Client: The target is a SpoIID/LytB domain-containing protein from Bacillota.

Target sequence: MTRGQVMTYDNRFVRGWFHAYSGGVTARAKEGLDYKEEEPPFTASVKLPDNQHVPEDVKEWTVQYSASELQNLLAGAGVNVGTIQGVEITQRGPTERITQITVTGSQGEKTITGPEFRLAVDSTKMKSTLVRDLAFADGTLSMSGTGYGHGVGLSQWDAFMLAKDGKNPEEIVKTFFSDVEIRKIYD

Starting minibinder: RRRRRYVYLGDVLKIDLGGNKPEFDNPDSDPDDDDNYTFLIDYEKEKDENGEEVEVITFTIIKEVEEQ

Predicted complex (target, then binder):
Amino acid sequence: MTRGQVMTYDNRFVRGWFHAYSGGVTARAKEGLDYKEEEPPFTASVKLPDNQHVPEDVKEWTVQYSASELQNLLAGAGVNVGTIQGVEITQRGPTERITQITVTGSQGEKTITGPEFRLAVDSTKMKSTLVRDLAFADGTLSMSGTGYGHGVGLSQWDAFMLAKDGKNPEEIVKTFFSDVEIRKIYD
Amino acid sequence: RRRRRYVYLGDVLKIDLGGNKPEFDNPDSDPDDDDNYTFLIDYEKEKDENGEEVEVITFTIIKEVEEQ
Repeated sequence: MTRGQVMTYDNRFVRGWFHAYSGGVTARAKEGLDYKEEEPPFTASVKLPDNQHVPEDVKEWTVQYSASELQNLLAGAGVNVGTIQGVEITQRGPTERITQITVTGSQGEKTITGPEFRLAVDSTKMKSTLVRDLAFADGTLSMSGTGYGHGVGLSQWDAFMLAKDGKNPEEIVKTFFSDVEIRKIYD
Repeated sequence: RRRRRYVYLGDVLKIDLGGNKPEFDNPDSDPDDDDNYTFLIDYEKEKDENGEEVEVITFTIIKEVEEQ
């Protein structure tokens, strides 16, 4: 039994990022969050064992958008290319997450980050940027992938698996974050 | 000497080691979150609905603030 334990890095509170499911591998902040500053020293990219606890629609998800729906969603995020003519993954990061995606339309072309795209098109539908398949055909964008959330820090489903496998709280935290310590702030 | 207070910002995960799979209300942390928050972790024994002792791990987000 323990209470009042907190994660620290260099004796300070640090960002306790979390997401629902890693898809089998976690990402560092630049890849997963489009983090604009220097990569924090406490983030990590960690491969996790197969997780039998994960719901099927989180472990394998699919989504489709019509061209007109996609145009409206992107316009709401300030991405204006006219009638959508193409969507292509143009860069992946170290975990194979989308880091750049290019949208081509009747009025131009725009490249945005994977995290920006996911937020623009509804992060509860495009559950992650860990996309296995993407195709734009016949006026429809289709995607499939794994994971749910931005992929940085604590994976809720993987933390659950680790605990069920006998890992204690410190071991769980140190799986997802690099060089962090657990401190007790009250009894 | 200055005193510190802690503000609870939200639940992340509750693991009932003898119980049902959890449901997660928030599938990702906000990418614009404040730099001065972290996980608070508690590990306790509780009784389930049958009176059996189970171990529970709780992760929450907290923020440290200065007391004036």

Consultant: All structures and binding outcomes here are computed predictions, untested by experiment.

Client: What does the binder substitution Leu40→Asn do?

Consultant: Leu40, on the binder's second strand, rests against the target's Gly4, Val6 and Tyr186. The mutant is predicted to weaken binding. Asparagine hydrogen-bonds to Tyr186, but that apparently cannot replace the lost nonpolar packing.

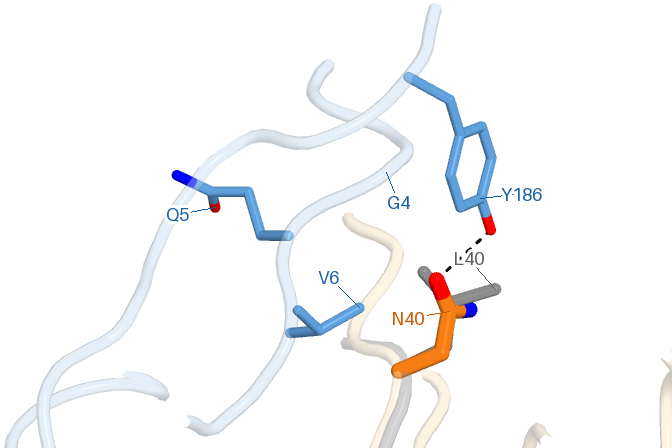
Leu40→Asn, with the old side chain in gray, the new in orange, and target residues Gly4, Gln5, Val6 and Tyr186 in blue. Only one of the repeated predictions is pictured each time, with dashes for its possible hydrogen bonds; only those that persist from model to model count as bonds in the text.

Client: And Leu17→Asn?

Consultant: This loop leucine touches target Ala163 and Lys164, and its backbone hydrogen-bonds to the latter. Predicted binding weakens. Asparagine only grazes Lys164, probably being too short and polar to cover this helical patch.

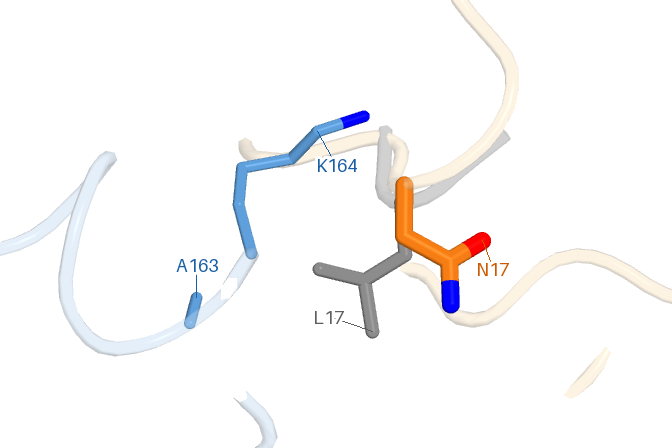
Leu17→Asn beside target Ala163 and Lys164.

Client: What about Leu17→Trp?

Consultant: Replacing the same leucine against target Ala163 and Lys164 is again predicted to weaken binding. Tryptophan keeps only Ala163, although the backbone of binder Asp16 now bonds to Lys164. Shape seems to matter as well as hydrophobicity.

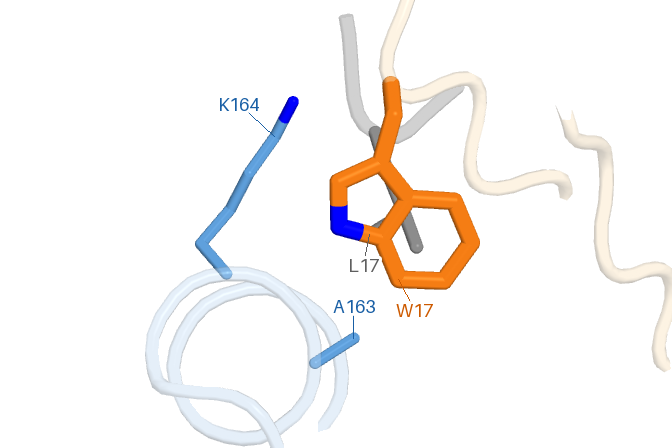
Leu17→Trp beside target Ala163 and Lys164.

Client: How does Phe59→Met fare?

Consultant: Phe59, on the third strand, lies against target Leu154 and Ile172. Weaker binding is expected. Methionine keeps both contacts and adds target Val173, while binder Asn26 loses its backbone bond to target Gln156. A flexible chain may fill this hydrophobic site less well than a rigid ring.

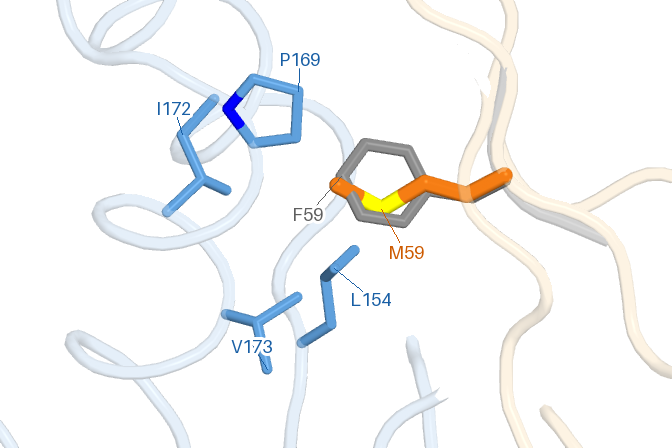
Phe59→Met among target Leu154, Pro169, Ile172 and Val173.

Client: And Phe59→Asn?

Consultant: This also removes the ring from target Leu154 and Ile172, and is predicted to weaken binding greatly. The binder cannot be placed reliably, so there are no new contacts to interpret. Burying a small polar amide among hydrophobic residues is plausibly costly.

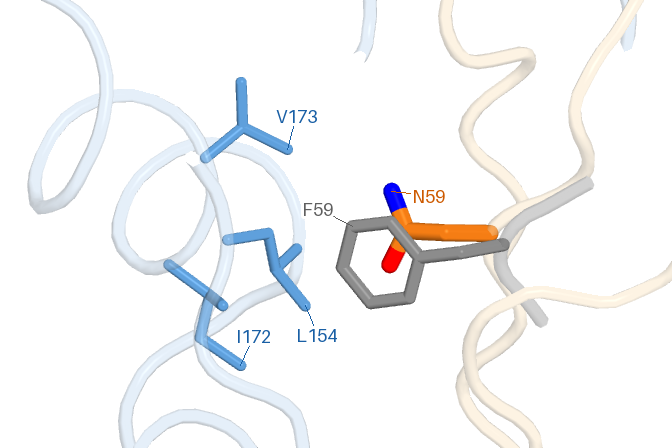
Phe59→Asn with target Leu154, Ile172 and Val173.

Client: What happens with Lys21→Thr?

Consultant: This loop lysine only brushes target His53, Trp157 and Phe160. Predicted binding is essentially unchanged. Threonine settles against Trp157, apparently adding little, and the starting design remains the current lead.

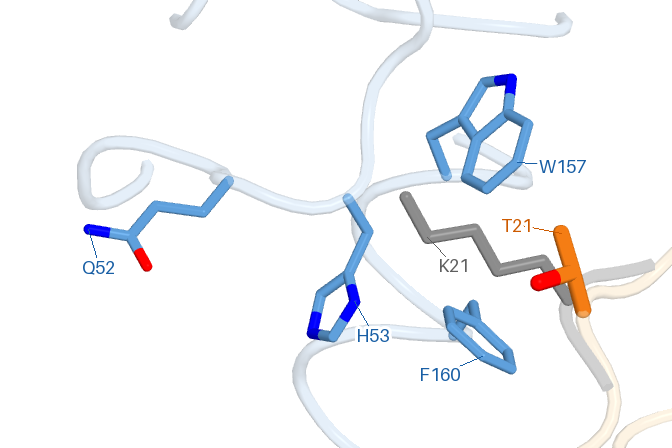
Lys21→Thr near target Gln52, His53, Trp157 and Phe160.

Client: What about Leu13→Arg?

Consultant: Leu13, on the first strand, leans on target Gln156. The substitution is predicted to weaken binding sharply. Arginine touches target Phe18 as well as Gln156, but binder Val12 loses its backbone bond to Gln156, and binder Ile15 shifts from target Ala163 to Ala159. The long, charged side chain may unseat its neighbors.

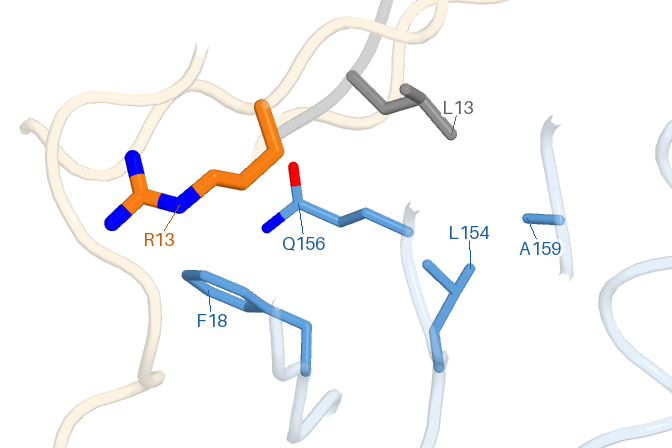
Leu13→Arg with target Phe18, Leu154, Gln156 and Ala159.

Client: And Ile41→Tyr?

Consultant: Ile41, on the second strand, pairs backbones with target Gln5 and contacts Val6, Pro169 and Val173. The prediction is weaker binding. Tyrosine keeps the pairing and reaches target Glu170 and Ile182, but gives up Val6, and binder Tyr43 loses target Pro169. The larger ring perhaps disturbs the surrounding fit.

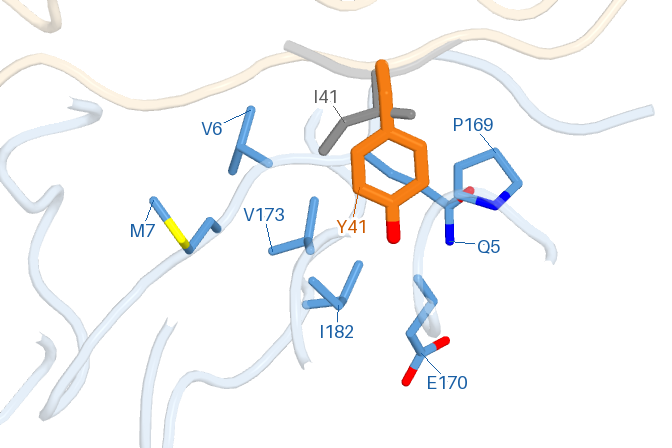
Ile41→Tyr among target Gln5, Val6, Pro169, Glu170, Val173 and Ile182.

Client: What does Pro27→Asp do?

Consultant: This loop proline meets target Tyr148 and shares a backbone hydrogen bond with target Ala20. The mutant is predicted to strengthen binding and becomes the current lead. Aspartate itself makes only glancing contacts, but binder Asn26 gains target Tyr148, binder Asp28 gains target His19, and binder Asp42 bonds to target Tyr186. Removing proline's constraint may let the loop settle better, even though Asn26 loses its bond to target Gln156.

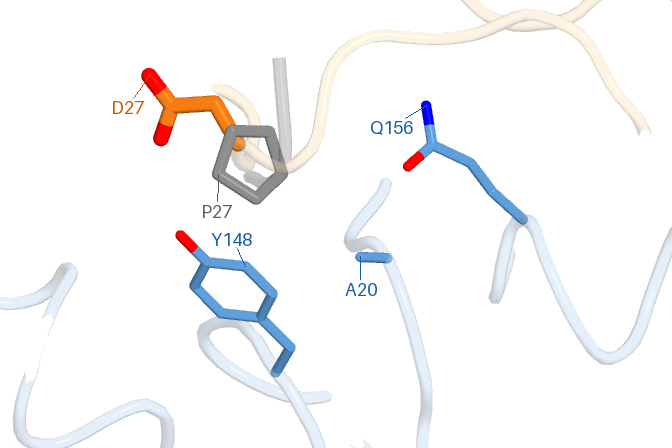
Pro27→Asp near target Ala20, Tyr148 and Gln156.

Client: On that background, how does Phe59→Leu fare?

Consultant: In the current lead, Phe59 rests on target Leu154. Binding is expected to become much weaker. Leucine scarcely reaches target Leu154 and Val173, and binder Ser29 loses a backbone bond to target His150. Together with methionine and asparagine, this suggests that the site needs the ring's size and shape.

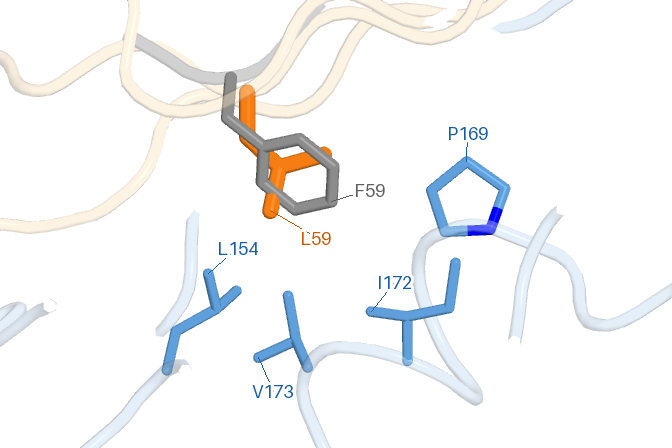
Phe59→Leu among target Leu154, Pro169, Ile172 and Val173.

Client: What about Asp28→Glu?

Consultant: This loop aspartate forms a salt bridge with target Arg118, touches His19, Gly149 and His150, and hydrogen-bonds to the His150 backbone. Predicted binding strengthens, so Glu28 joins Asp27 in the current lead. Glutamate preserves all those interactions, while binder Asn26 regains target Phe18 and Gln156, and binder Lys21 meets target Trp157. The extra methylene may let the acid reach its partners with less loop strain.

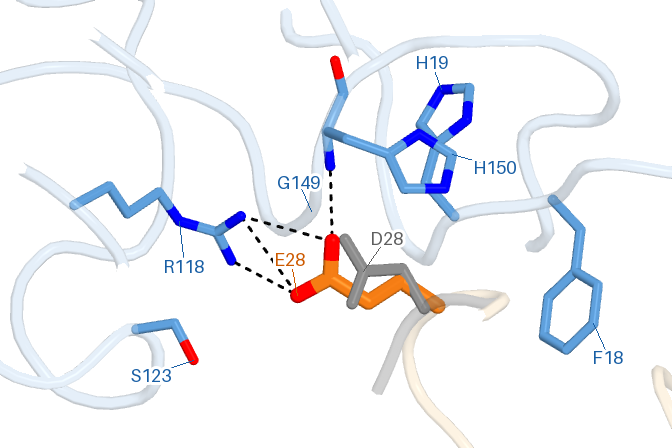
Asp28→Glu with target Phe18, His19, Arg118, Ser123, Gly149 and His150.

Client: And Glu28→Gln?

Consultant: Glu28 holds that salt bridge to target Arg118 and the contacts around His150. A large weakening of binding is predicted. Glutamine finds no stable partner, and the backbones of binder Gly19 and Asn26 lose their bonds to the target. Since glutamine is nearly the same size, the negative charge is probably what matters.

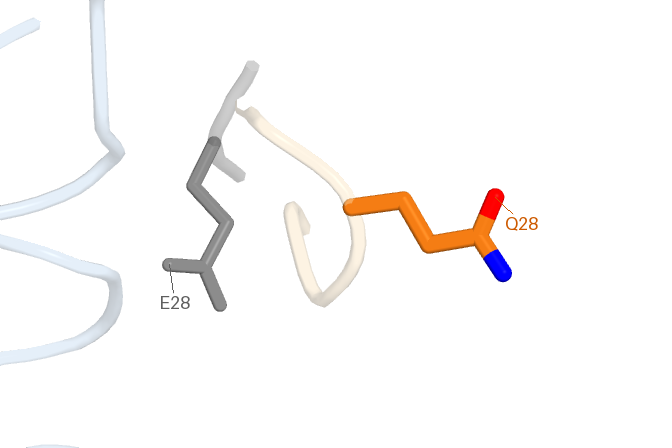
Glu28→Gln, with the old binder overlaid on the new pose and no target residue near enough to draw.

Client: What happens with Asp27→Leu?

Consultant: In the current lead, Asp27 has a backbone bond to target Ala20, and both touches and hydrogen-bonds to target Tyr148. Leucine is predicted to weaken binding. It contacts both residues and keeps the backbone bond, but loses the bond to Tyr148. Proline lacks that bond too, so aspartate's polar group may contribute alongside loop flexibility.

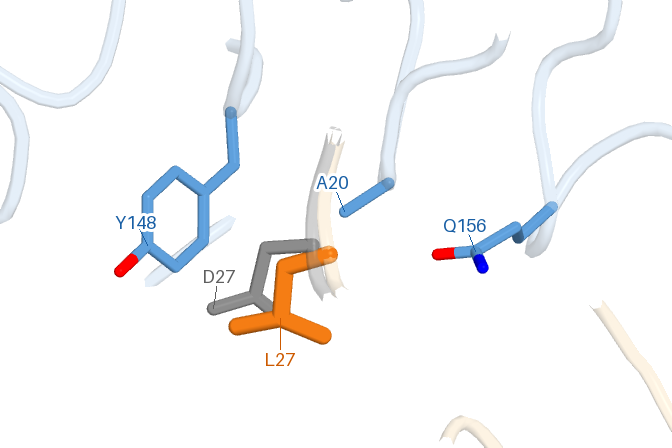
Asp27→Leu near target Ala20, Tyr148 and Gln156.

Client: How about Tyr37→Ile?

Consultant: Tyr37, on the second strand, pairs its backbone with target Gly16. Predicted binding stays about level, and the substitution is not kept. Isoleucine merely skims target Phe13 through Gly16, suggesting that neither the ring nor that pairing is crucial.

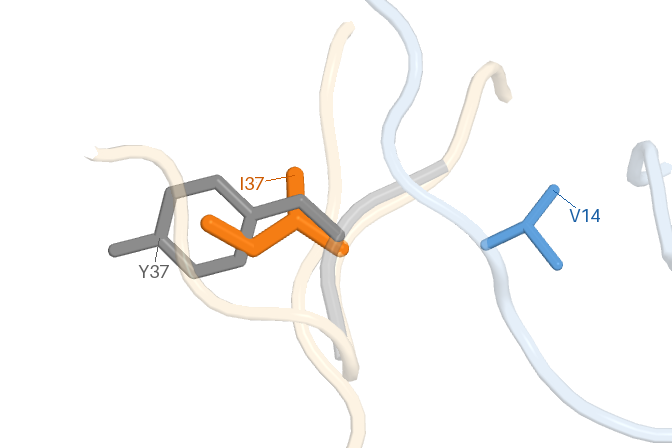
Tyr37→Ile beside target Val14.

Client: And Asn20→Asp?

Consultant: This loop asparagine has only marginal contact with target Phe160. No appreciable change in binding is predicted, so the current lead stands. Aspartate is just as peripheral, which likely explains why its charge matters little.

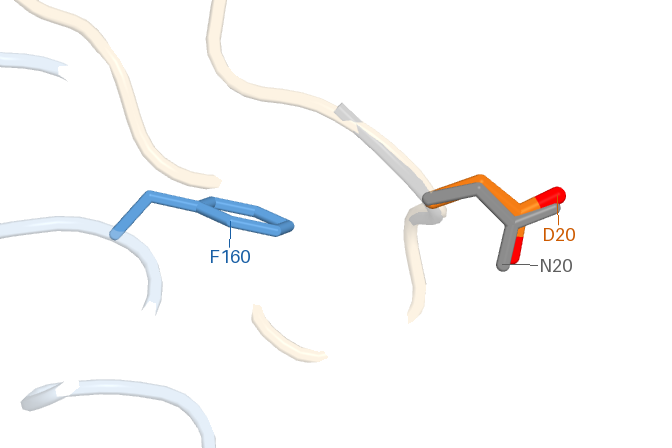
Asn20→Asp beside target Phe160.

Client: Which design comes out best overall?

Consultant: The one carrying Pro27→Asp and Asp28→Glu. It is predicted to bind more strongly than the start, with a confidently modelled interface.

Final sequence: RRRRRYVYLGDVLKIDLGGNKPEFDNDESDPDDDDNYTFLIDYEKEKDENGEEVEVITFTIIKEVEEQ

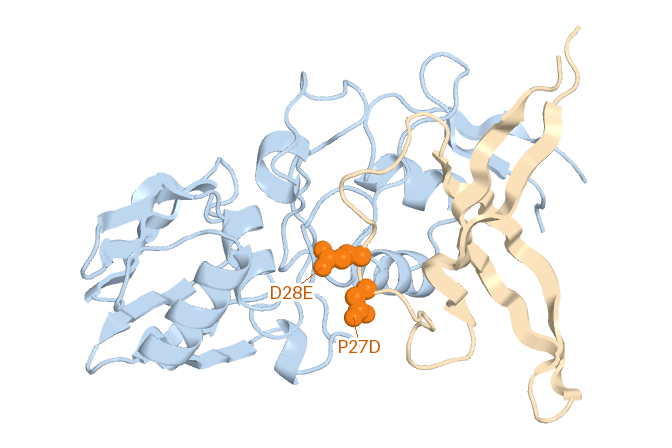
The whole final complex, with the target pale blue, the binder pale orange, and the side chains from Pro27→Asp and Asp28→Glu as orange spheres.

Client: What does this target want from a binder?

Consultant: The predictions favor an acidic loop. Binder position 28 needs a negative charge facing target Arg118 and His150, preferably glutamate, and position 27 does better with aspartate than with proline or leucine beside target Tyr148.

They also favor well-fitted hydrophobic side chains: binder Phe59 against target Leu154, Leu13 against target Gln156, and Leu17 against target Ala163. Binder Leu40 and Ile41 supply nonpolar packing where the second strand pairs with the target's Gln5 to Met7. Binder positions 20, 21 and 37 look tolerant, though each has just one substitution as evidence.

The main things to avoid are neutralizing position 28, replacing the ring at 59 and putting arginine at 13. Asparagine at 17 or 40 and bulky aromatics at 17 or 41 are also disfavored, even where they create new contacts.